Residue replacements in a nanobody designed against Klebsiella PilZ

The target was the pilus assembly protein PilZ from Klebsiella.

Target sequence: MQVVQRRRDPRFRLRHEHDFYCRGRHKNGENYLFDIKDISDGGCALMTRTPNLKFLSHNALLKNAVLMLAEYGEITIDLVVKNVIVITLDDANEESESYYQISCQFKFRHLDDQRRIEKILLDLILEAKRKKRI

Starting nanobody, numbered sequentially along the chain: EVQLLESGGGLVQPGGSLRLSCAASGFPFKYYVMSWVRQAPGKGPEWVSAISGDSGFIDYADSVKGRFTISRDNSKNTLYLQMNSLRAEDTAVYYCAKRRWPRSVRPKYRGQGTLVTVSS

The two are predicted to dock like this:
Amino acid sequence: MQVVQRRRDPRFRLRHEHDFYCRGRHKNGENYLFDIKDISDGGCALMTRTPNLKFLSHNALLKNAVLMLAEYGEITIDLVVKNVIVITLDDANEESESYYQISCQFKFRHLDDQRRIEKILLDLILEAKRKKRI
Amino acid sequence: EVQLLESGGGLVQPGGSLRLSCAASGFPFKYYVMSWVRQAPGKGPEWVSAISGDSGFIDYADSVKGRFTISRDNSKNTLYLQMNSLRAEDTAVYYCAKRRWPRSVRPKYRGQGTLVTVSS
């Protein structure tokens, strides 16, 4: 049974201490590893500096992608690529570079995966609120 | 605090082998992508290899592919680089790095390095 995202919840912007990433193997044989910039109940934004990514066209399917979510574990999920844009960071040092942001929708195979992501997001939001209190 | 401590370097003859280790502490090692970077005398740094937390993603620079093997033991918080068929051009200081793409244009965390010299 395929679970379809019906509502868009707020995106949670990940910080450097989270260091979540997505890895997988495309059907063309290419391995990939993308950092996760943000995550919501229905999708995520991924980031990479390696631009040779011809398989990232609109509506491209990344089957069996693995979200590596640190202490929350890992989730295997299908991703549908919706958009790829170039973002340029200004840095006066040797670190001034562009990166690709890849917007993806989740394609849930199981309702349990959707519920698991929802719980993780809630925990992340509550953790962030606790850190902001003085 | 993130701490990375490389070891296992030394002097070896061409064609020889060495195994580098990197002891990690101060972060939950098993969840992070780790990499090896090297810097030969008088040259800029060169990326060597990377491995994901679960070892499900592994990649190598073309110059070392087939000769070097990256691995990790998450129970010991240790990253390894097995270097076989060593050549003079492999002479460099080797650094273990905690990589954070792309929120960090370059990883801020690397160890002191361990020197590998390949010489007759």
């Amino acid at each position: 049974m395929q679970v379809v995202q019906r509502r868009r919840d707020p995106r949670f912007r990940l910080r450097h201490e989270h260091d979540f990433y997505c890895r997988g193997r495309h059907k063309n044989g290419e391995n990939y590893l993308f950092d996760i910039k943000d995550i919501s109940d229905g999708g995520c934004a991924l980031m990479t500096r390696t631009p040779n990514l011809k398989f990232l066209s609109h509506n491209a399917l990344l089957k069996n992608a693995v979200l590596m979510l640190a202490e929350y574990g890992e989730i295997t999920i299908d991703l549908v690529v919706k958009n790829v844009i170039v973002i340029t960071l200004d840095d006066a040092n040797e670190e001034s570079e562009s990166y690709y942001q890849i917007s993806c929708q989740f394609k849930f195979r199981h309702l349990d995966d959707q519920r698991r992501i929802e719980k993780i997001l809630l925990d992340l939001i509550l953790e962030a609120k606790r850190k902001k209190r003085i | 605090e993130v701490q990375l401590l490389e070891s296992g370097g030394g002097l070896v003859q061409p064609g020889g082998s060495l195994r580098l280790s990197c002891a990690a502490s101060g972060f939950p090692f098993k969840y992070y992508v780790m990499s090896w970077v090297r810097q030969a005398p008088g040259k800029g740094p060169e990326w060597v290899s990377a491995i994901s937390g679960d070892s499900g993603f592994i990649d190598y620079a073309d110059s070392v592919k087939g000769r070097f093997t990256i691995s990790r033991d998450n129970s010991k918080n240790t990253l390894y680089l097995q270097m076989n068929s060593l050549r003079a051009e492999d002479t460099a200081v080797y650094y273990c790095a905690k990589r954070r793409w792309p929120r960090s244009v370059r990883p801020k965390y690397r160890g002191q390095g361990t020197l590998v010299t390949v010489s007759s």

All structures and binding outcomes described here were predicted computationally, and none was measured.

In step 1, Gly56→Val in CDR2 likely had no effect on binding, according to the model. Valine rested against target Arg23, which glycine had only grazed, but binder Phe57 lost its contact with that arginine and binder Asp54 left target Met68. Gain and losses may have cancelled, and the starting design remained the parent.

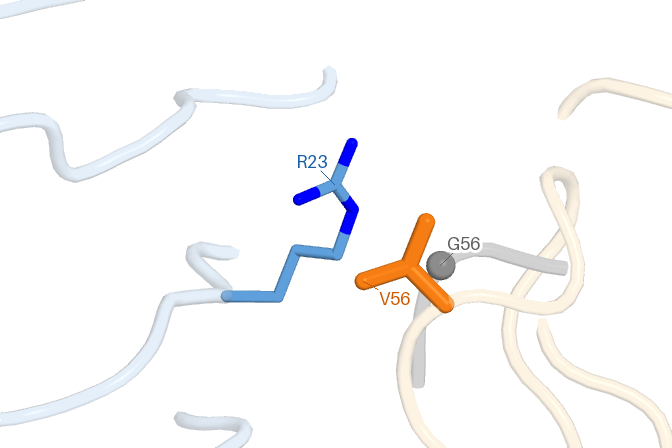
Gly56→Val beside target Arg23, with the old side chain in gray, the new one in orange and the target in blue. Dashes in these pictures mark polar contacts in a single prediction; the text counts only contacts that most of the models share.

In step 2, Arg103→Tyr in CDR3 left the nanobody an equally good binder in the prediction. The arginine had no steady partner and the tyrosine only brushed target Thr50, so little changed at the interface. The parent was kept.

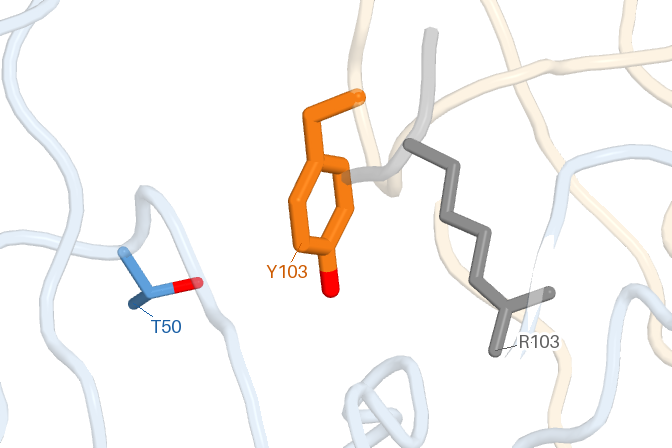
Arg103→Tyr near target Thr50, with the parent laid onto the variant's pose.

Step 3 compared Phe57→Leu in CDR2 with the parent, and the predicted advantage went to the parent by a wide margin. The phenyl ring had lain against target Arg23, Asn31, Tyr32 and Leu33, whereas the variant could not be placed reliably on the target. Leucine is also hydrophobic, so this patch probably called for the breadth and flatness of a ring.

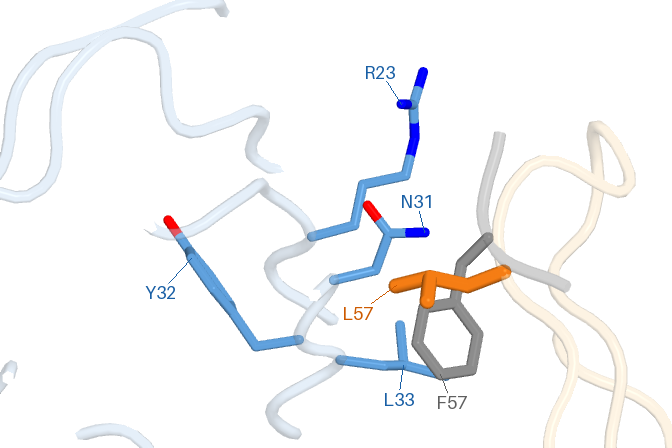
Phe57→Leu with target Arg23, Asn31, Tyr32 and Leu33.

Given Tyr31→Ala in CDR1, in step 4, the model expected greatly diminished binding. The tyrosine had covered target Ala70 and Glu71, and without it no convincing bound arrangement emerged. A methyl group presumably could not span the same surface, and the replacement was dropped.

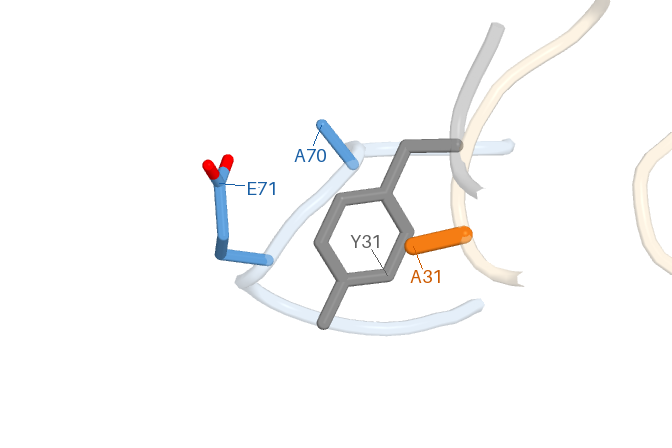
Tyr31→Ala with target Ala70 and Glu71.

Carrying Gly56→Val/Pro102→Ala/Val105→Pro in step 5, the binder formed a predicted interaction that matched the parent's. Val56 brought the same exchange of contacts as in step 1. In CDR3, Pro102 had sat against target Asp35 and Met47, whereas alanine only skimmed target Leu33 and Asp35, and position 105 lost its contact with target Arg49. These CDR3 contacts appeared dispensable in this combination, and the parent was unchanged.

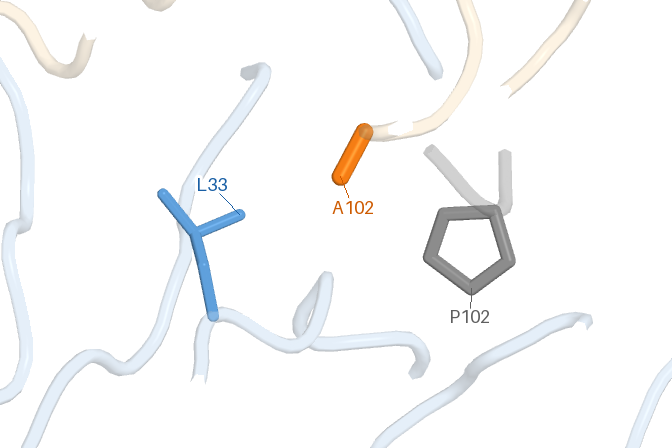
Pro102→Ala near target Leu33, with the parent laid onto the variant's pose.

In step 6, the model indicated that Arg100→Asn in CDR3 likely made no difference to binding. Arginine had leaned on target His16, while the shorter, neutral asparagine made only glancing contact with target Asp19. The arginine seemed to contribute little in this parent, which was retained.

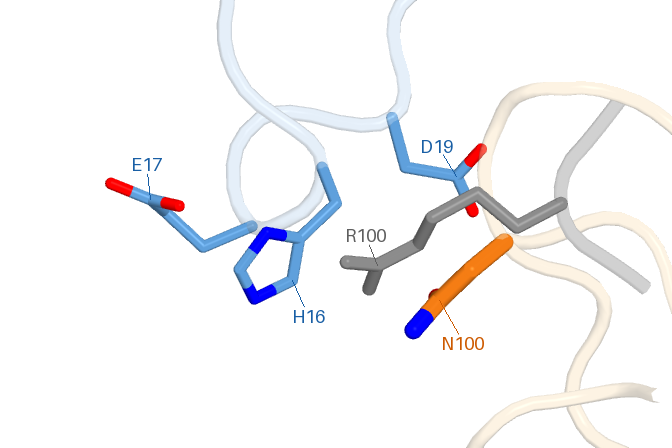
Arg100→Asn with target His16, Glu17 and Asp19.

In step 7, Val33→Asp in CDR1 left the nanobody a far weaker predicted binder. Valine had pressed against target Tyr21, and the variant had no dependable placement. Burying a carboxylate against an aromatic ring would cost it favorable interactions with water, a plausible reason for the loss. Val33 was kept.

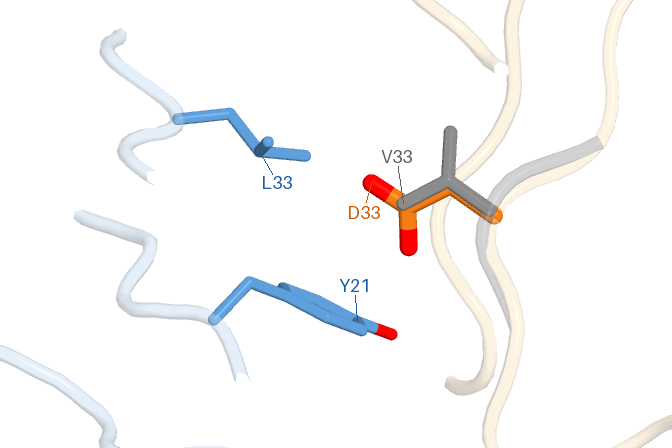
Val33→Asp with target Tyr21 and Leu33, the variant laid onto the parent's pose.

Step 8 set Tyr32→Ala/Gly56→Val/Arg106→Tyr against the parent, with a large predicted advantage to the variant. In CDR1, Ala32 kept only a trace of the tyrosine's contact with target Asp19, while in CDR2 Val56 again met target Arg23. In CDR3, Arg106 had hardly reached target Glu94, whereas Tyr106 lay against target Glu95 and hydrogen-bonded to it.

Elsewhere, binder Lys98 gained a salt bridge to target Asp19 and a hydrogen bond to the backbone of target His16, possibly using room freed at binder position 32. Binder Tyr109 also settled against that histidine. Binder Asp54 and Phe57 stopped packing against target Arg23, and Asp54 was no longer near the like charge of target Glu74. This step did not separate the three replacements, and all were carried into the new parent.

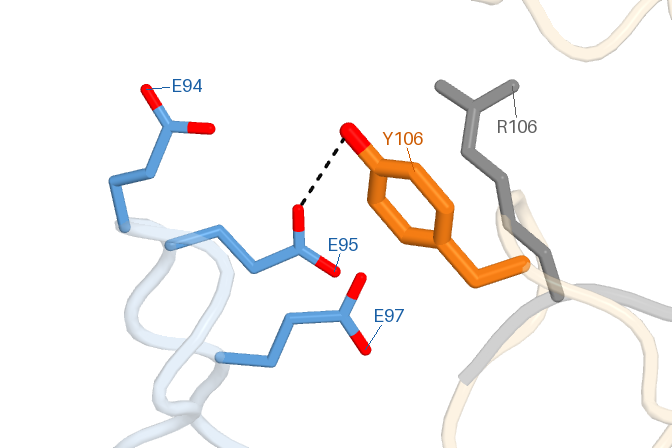
Arg106→Tyr with target Glu94, Glu95 and Glu97.

Given the reversion Val56→Gly in step 9, the model expected diminished binding. Position 56 again made only marginal contact with target Arg23, and although binder Phe57 returned to that arginine, binder Asp54 came close to target Glu74 again. Target His16 also lost its backbone hydrogen bond from binder Lys98 and its contact with binder Tyr109. Val56, neutral in the starting design, thus appeared useful in this background and was kept.

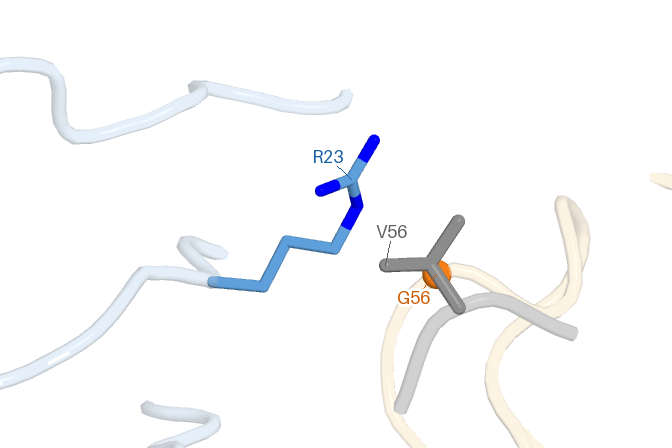
Val56→Gly beside target Arg23.

Carrying Val33→Gln/Tyr109→Thr in step 10, the binder formed a weaker modelled interaction than the parent did. Gln33 preserved the valine's contacts with target Tyr21 and Leu33 and added a hydrogen bond to target Asp35, while Thr109 in CDR3 lost the tyrosine's contact with target His16. Either a polar amide in a hydrophobic site or the missing ring could have outweighed the new bond. Neither replacement was kept.

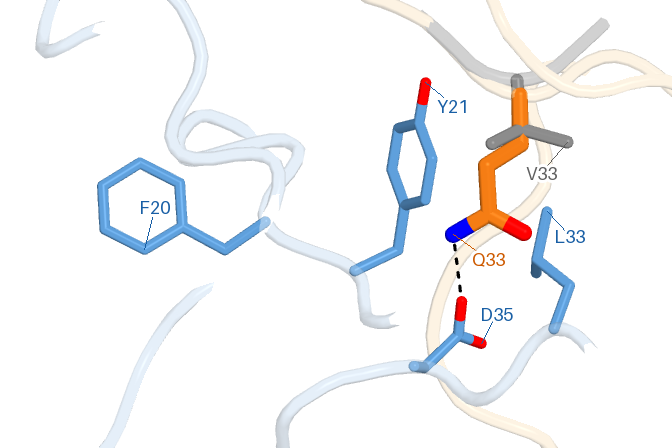
Val33→Gln with target Phe20, Tyr21, Leu33 and Asp35.

In step 11, Phe57→Tyr likely left binding unaffected, by the model's account. Both rings lay against target Asn31, Tyr32 and Leu33, although in the variant binder Asp54 approached target Glu74. Together with step 3, this suggested that the aromatic ring mattered and that a hydroxyl was merely tolerated. Phe57 stayed.

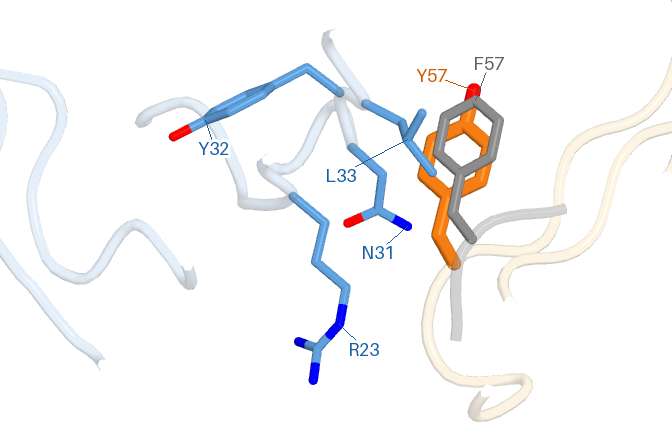
Phe57→Tyr with target Arg23, Asn31, Tyr32 and Leu33.

In step 12, Ser52→Asp in CDR2 made the nanobody a stronger predicted binder. Aspartate maintained the serine's contact with target Tyr21, added a hydrogen bond to it and formed a salt bridge with target Arg23. These partners probably compensated the new charge well enough to outweigh the renewed approach of binder Asp54 to target Glu74. The variant became the parent.

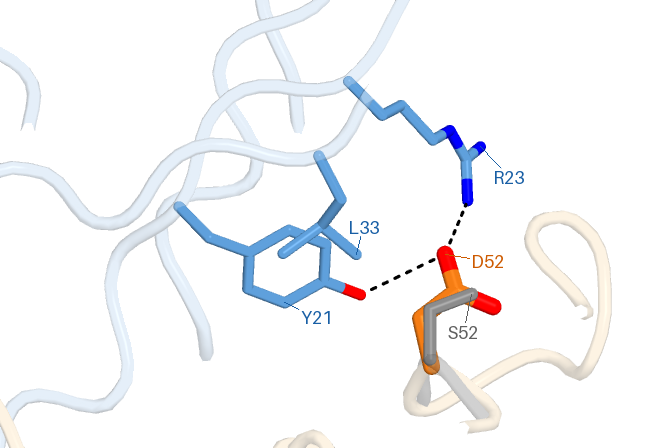
Ser52→Asp with target Tyr21, Arg23 and Leu33.

Step 13 compared Val56→Glu/Arg99→Leu/Tyr109→Asn with the parent, and predicted binding was a tie. Glu56 lay against target Arg23 as valine had, without forming a salt bridge. In CDR3, Leu99 gave up a faint contact with target Asp35, and Asn109 lost the packing and hydrogen bond that Tyr109 by then made with target His16. This tolerance hinted that Gln33 had been the liability in step 10, although compensation among the replacements could not be excluded. The parent was retained.

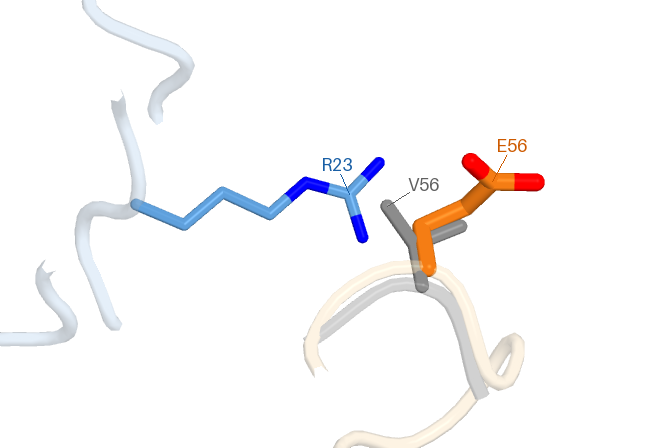
Val56→Glu beside target Arg23.

Given Arg99→Thr/Trp101→Phe in CDR3, in step 14, the model expected improved binding. Position 99 traded a slight contact with target Asp35 for one with target His16. Trp101 had rested on target Asp35, Lys37 and Met47, whereas Phe101 lay among target Met47, Thr48, Arg49 and Tyr99. Binder Lys98 gained packing and a further hydrogen bond with target His16, while binder Tyr109 lost its hydrogen bond there. The smaller side chains may have let the loop seat more closely, but their effects were not separated. Both were carried forward.

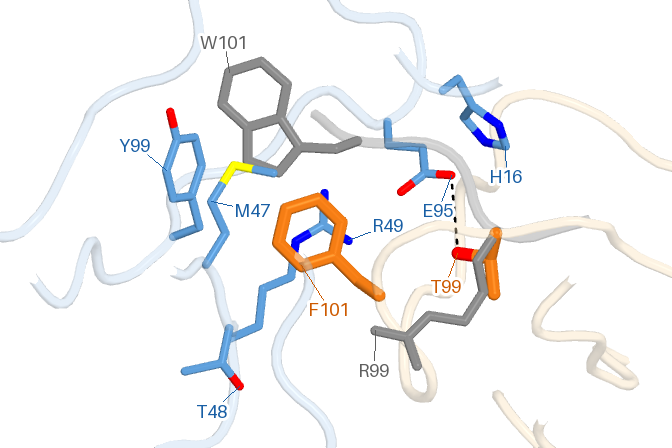
Arg99→Thr/Trp101→Phe with target His16, Met47, Thr48, Arg49, Glu95 and Tyr99, the parent laid onto the variant's pose.

Carrying Gly53→Phe/Arg100→Ala in step 15, the binder formed a far weaker predicted interaction than the parent did, and its position on the target became uncertain. In CDR2, the Gly53 backbone had hydrogen-bonded to target Tyr21, where a bulky ring might not fit. Binder Arg100, more engaged than in step 6, had hydrogen-bonded to the backbones of target Leu14 and Ile36, lain against target His16 and Asp35, and formed a salt bridge with the latter. Either replacement or both could have been responsible, and both were discarded.

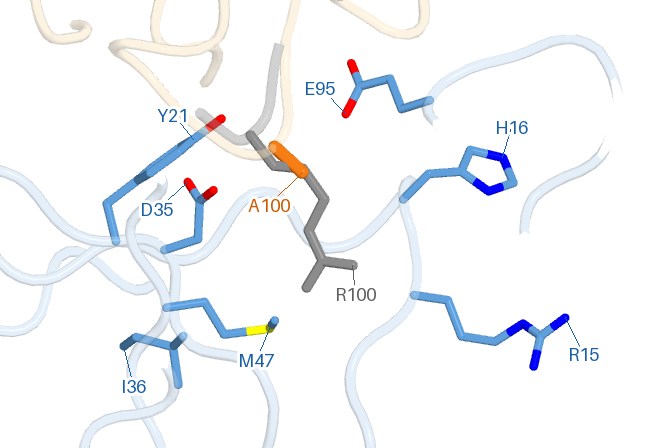
Arg100→Ala with nearby target residues, including His16, Asp35 and Ile36.

The best design overall came from step 14. It carried Tyr32→Ala/Ser52→Asp/Gly56→Val/Arg99→Thr/Trp101→Phe/Arg106→Tyr and was predicted to bind far better than the starting nanobody, through a confidently modelled interface.

Final sequence: EVQLLESGGGLVQPGGSLRLSCAASGFPFKYAVMSWVRQAPGKGPEWVSAIDGDSVFIDYADSVKGRFTISRDNSKNTLYLQMNSLRAEDTAVYYCAKTRFPRSVYPKYRGQGTLVTVSS

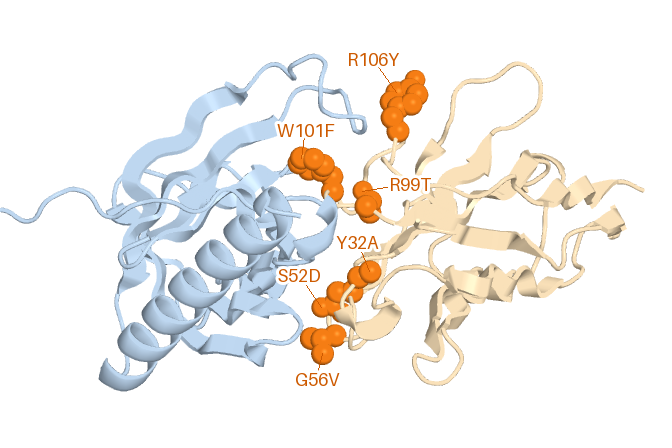
The final complex, with the target in pale blue, the binder in pale orange and side chains that differ from the start as orange spheres.

Overall, the predictions favored a binder that covered the target's strand residues Tyr21, Arg23 and Leu33 with CDR1 and CDR2. On the binder, this meant a small hydrophobic side chain at position 33, an aromatic ring at 57 and an aspartate at 52 to pair with target Tyr21 and Arg23. Valine at binder position 56 was preferred to glycine once other replacements were present, and binder Tyr31 extended the interface to target Ala70 and Glu71.

In CDR3, the favored design placed Lys98 at target His16 and Asp19, Arg100 at target Asp35 and nearby backbone, and Phe101, introduced together with Thr99, against target Met47 through Arg49. Support for these residues came from contacts and combined replacements, so their individual contributions were less certain. Binder positions 102, 103 and 105 tolerated the changes tried in the starting design.

The predictions argued against removing the ring at binder position 31 or 57, and against placing an acidic residue, or perhaps a polar amide, at 33. They also disfavored combining bulk at binder position 53 with loss of the arginine at 100.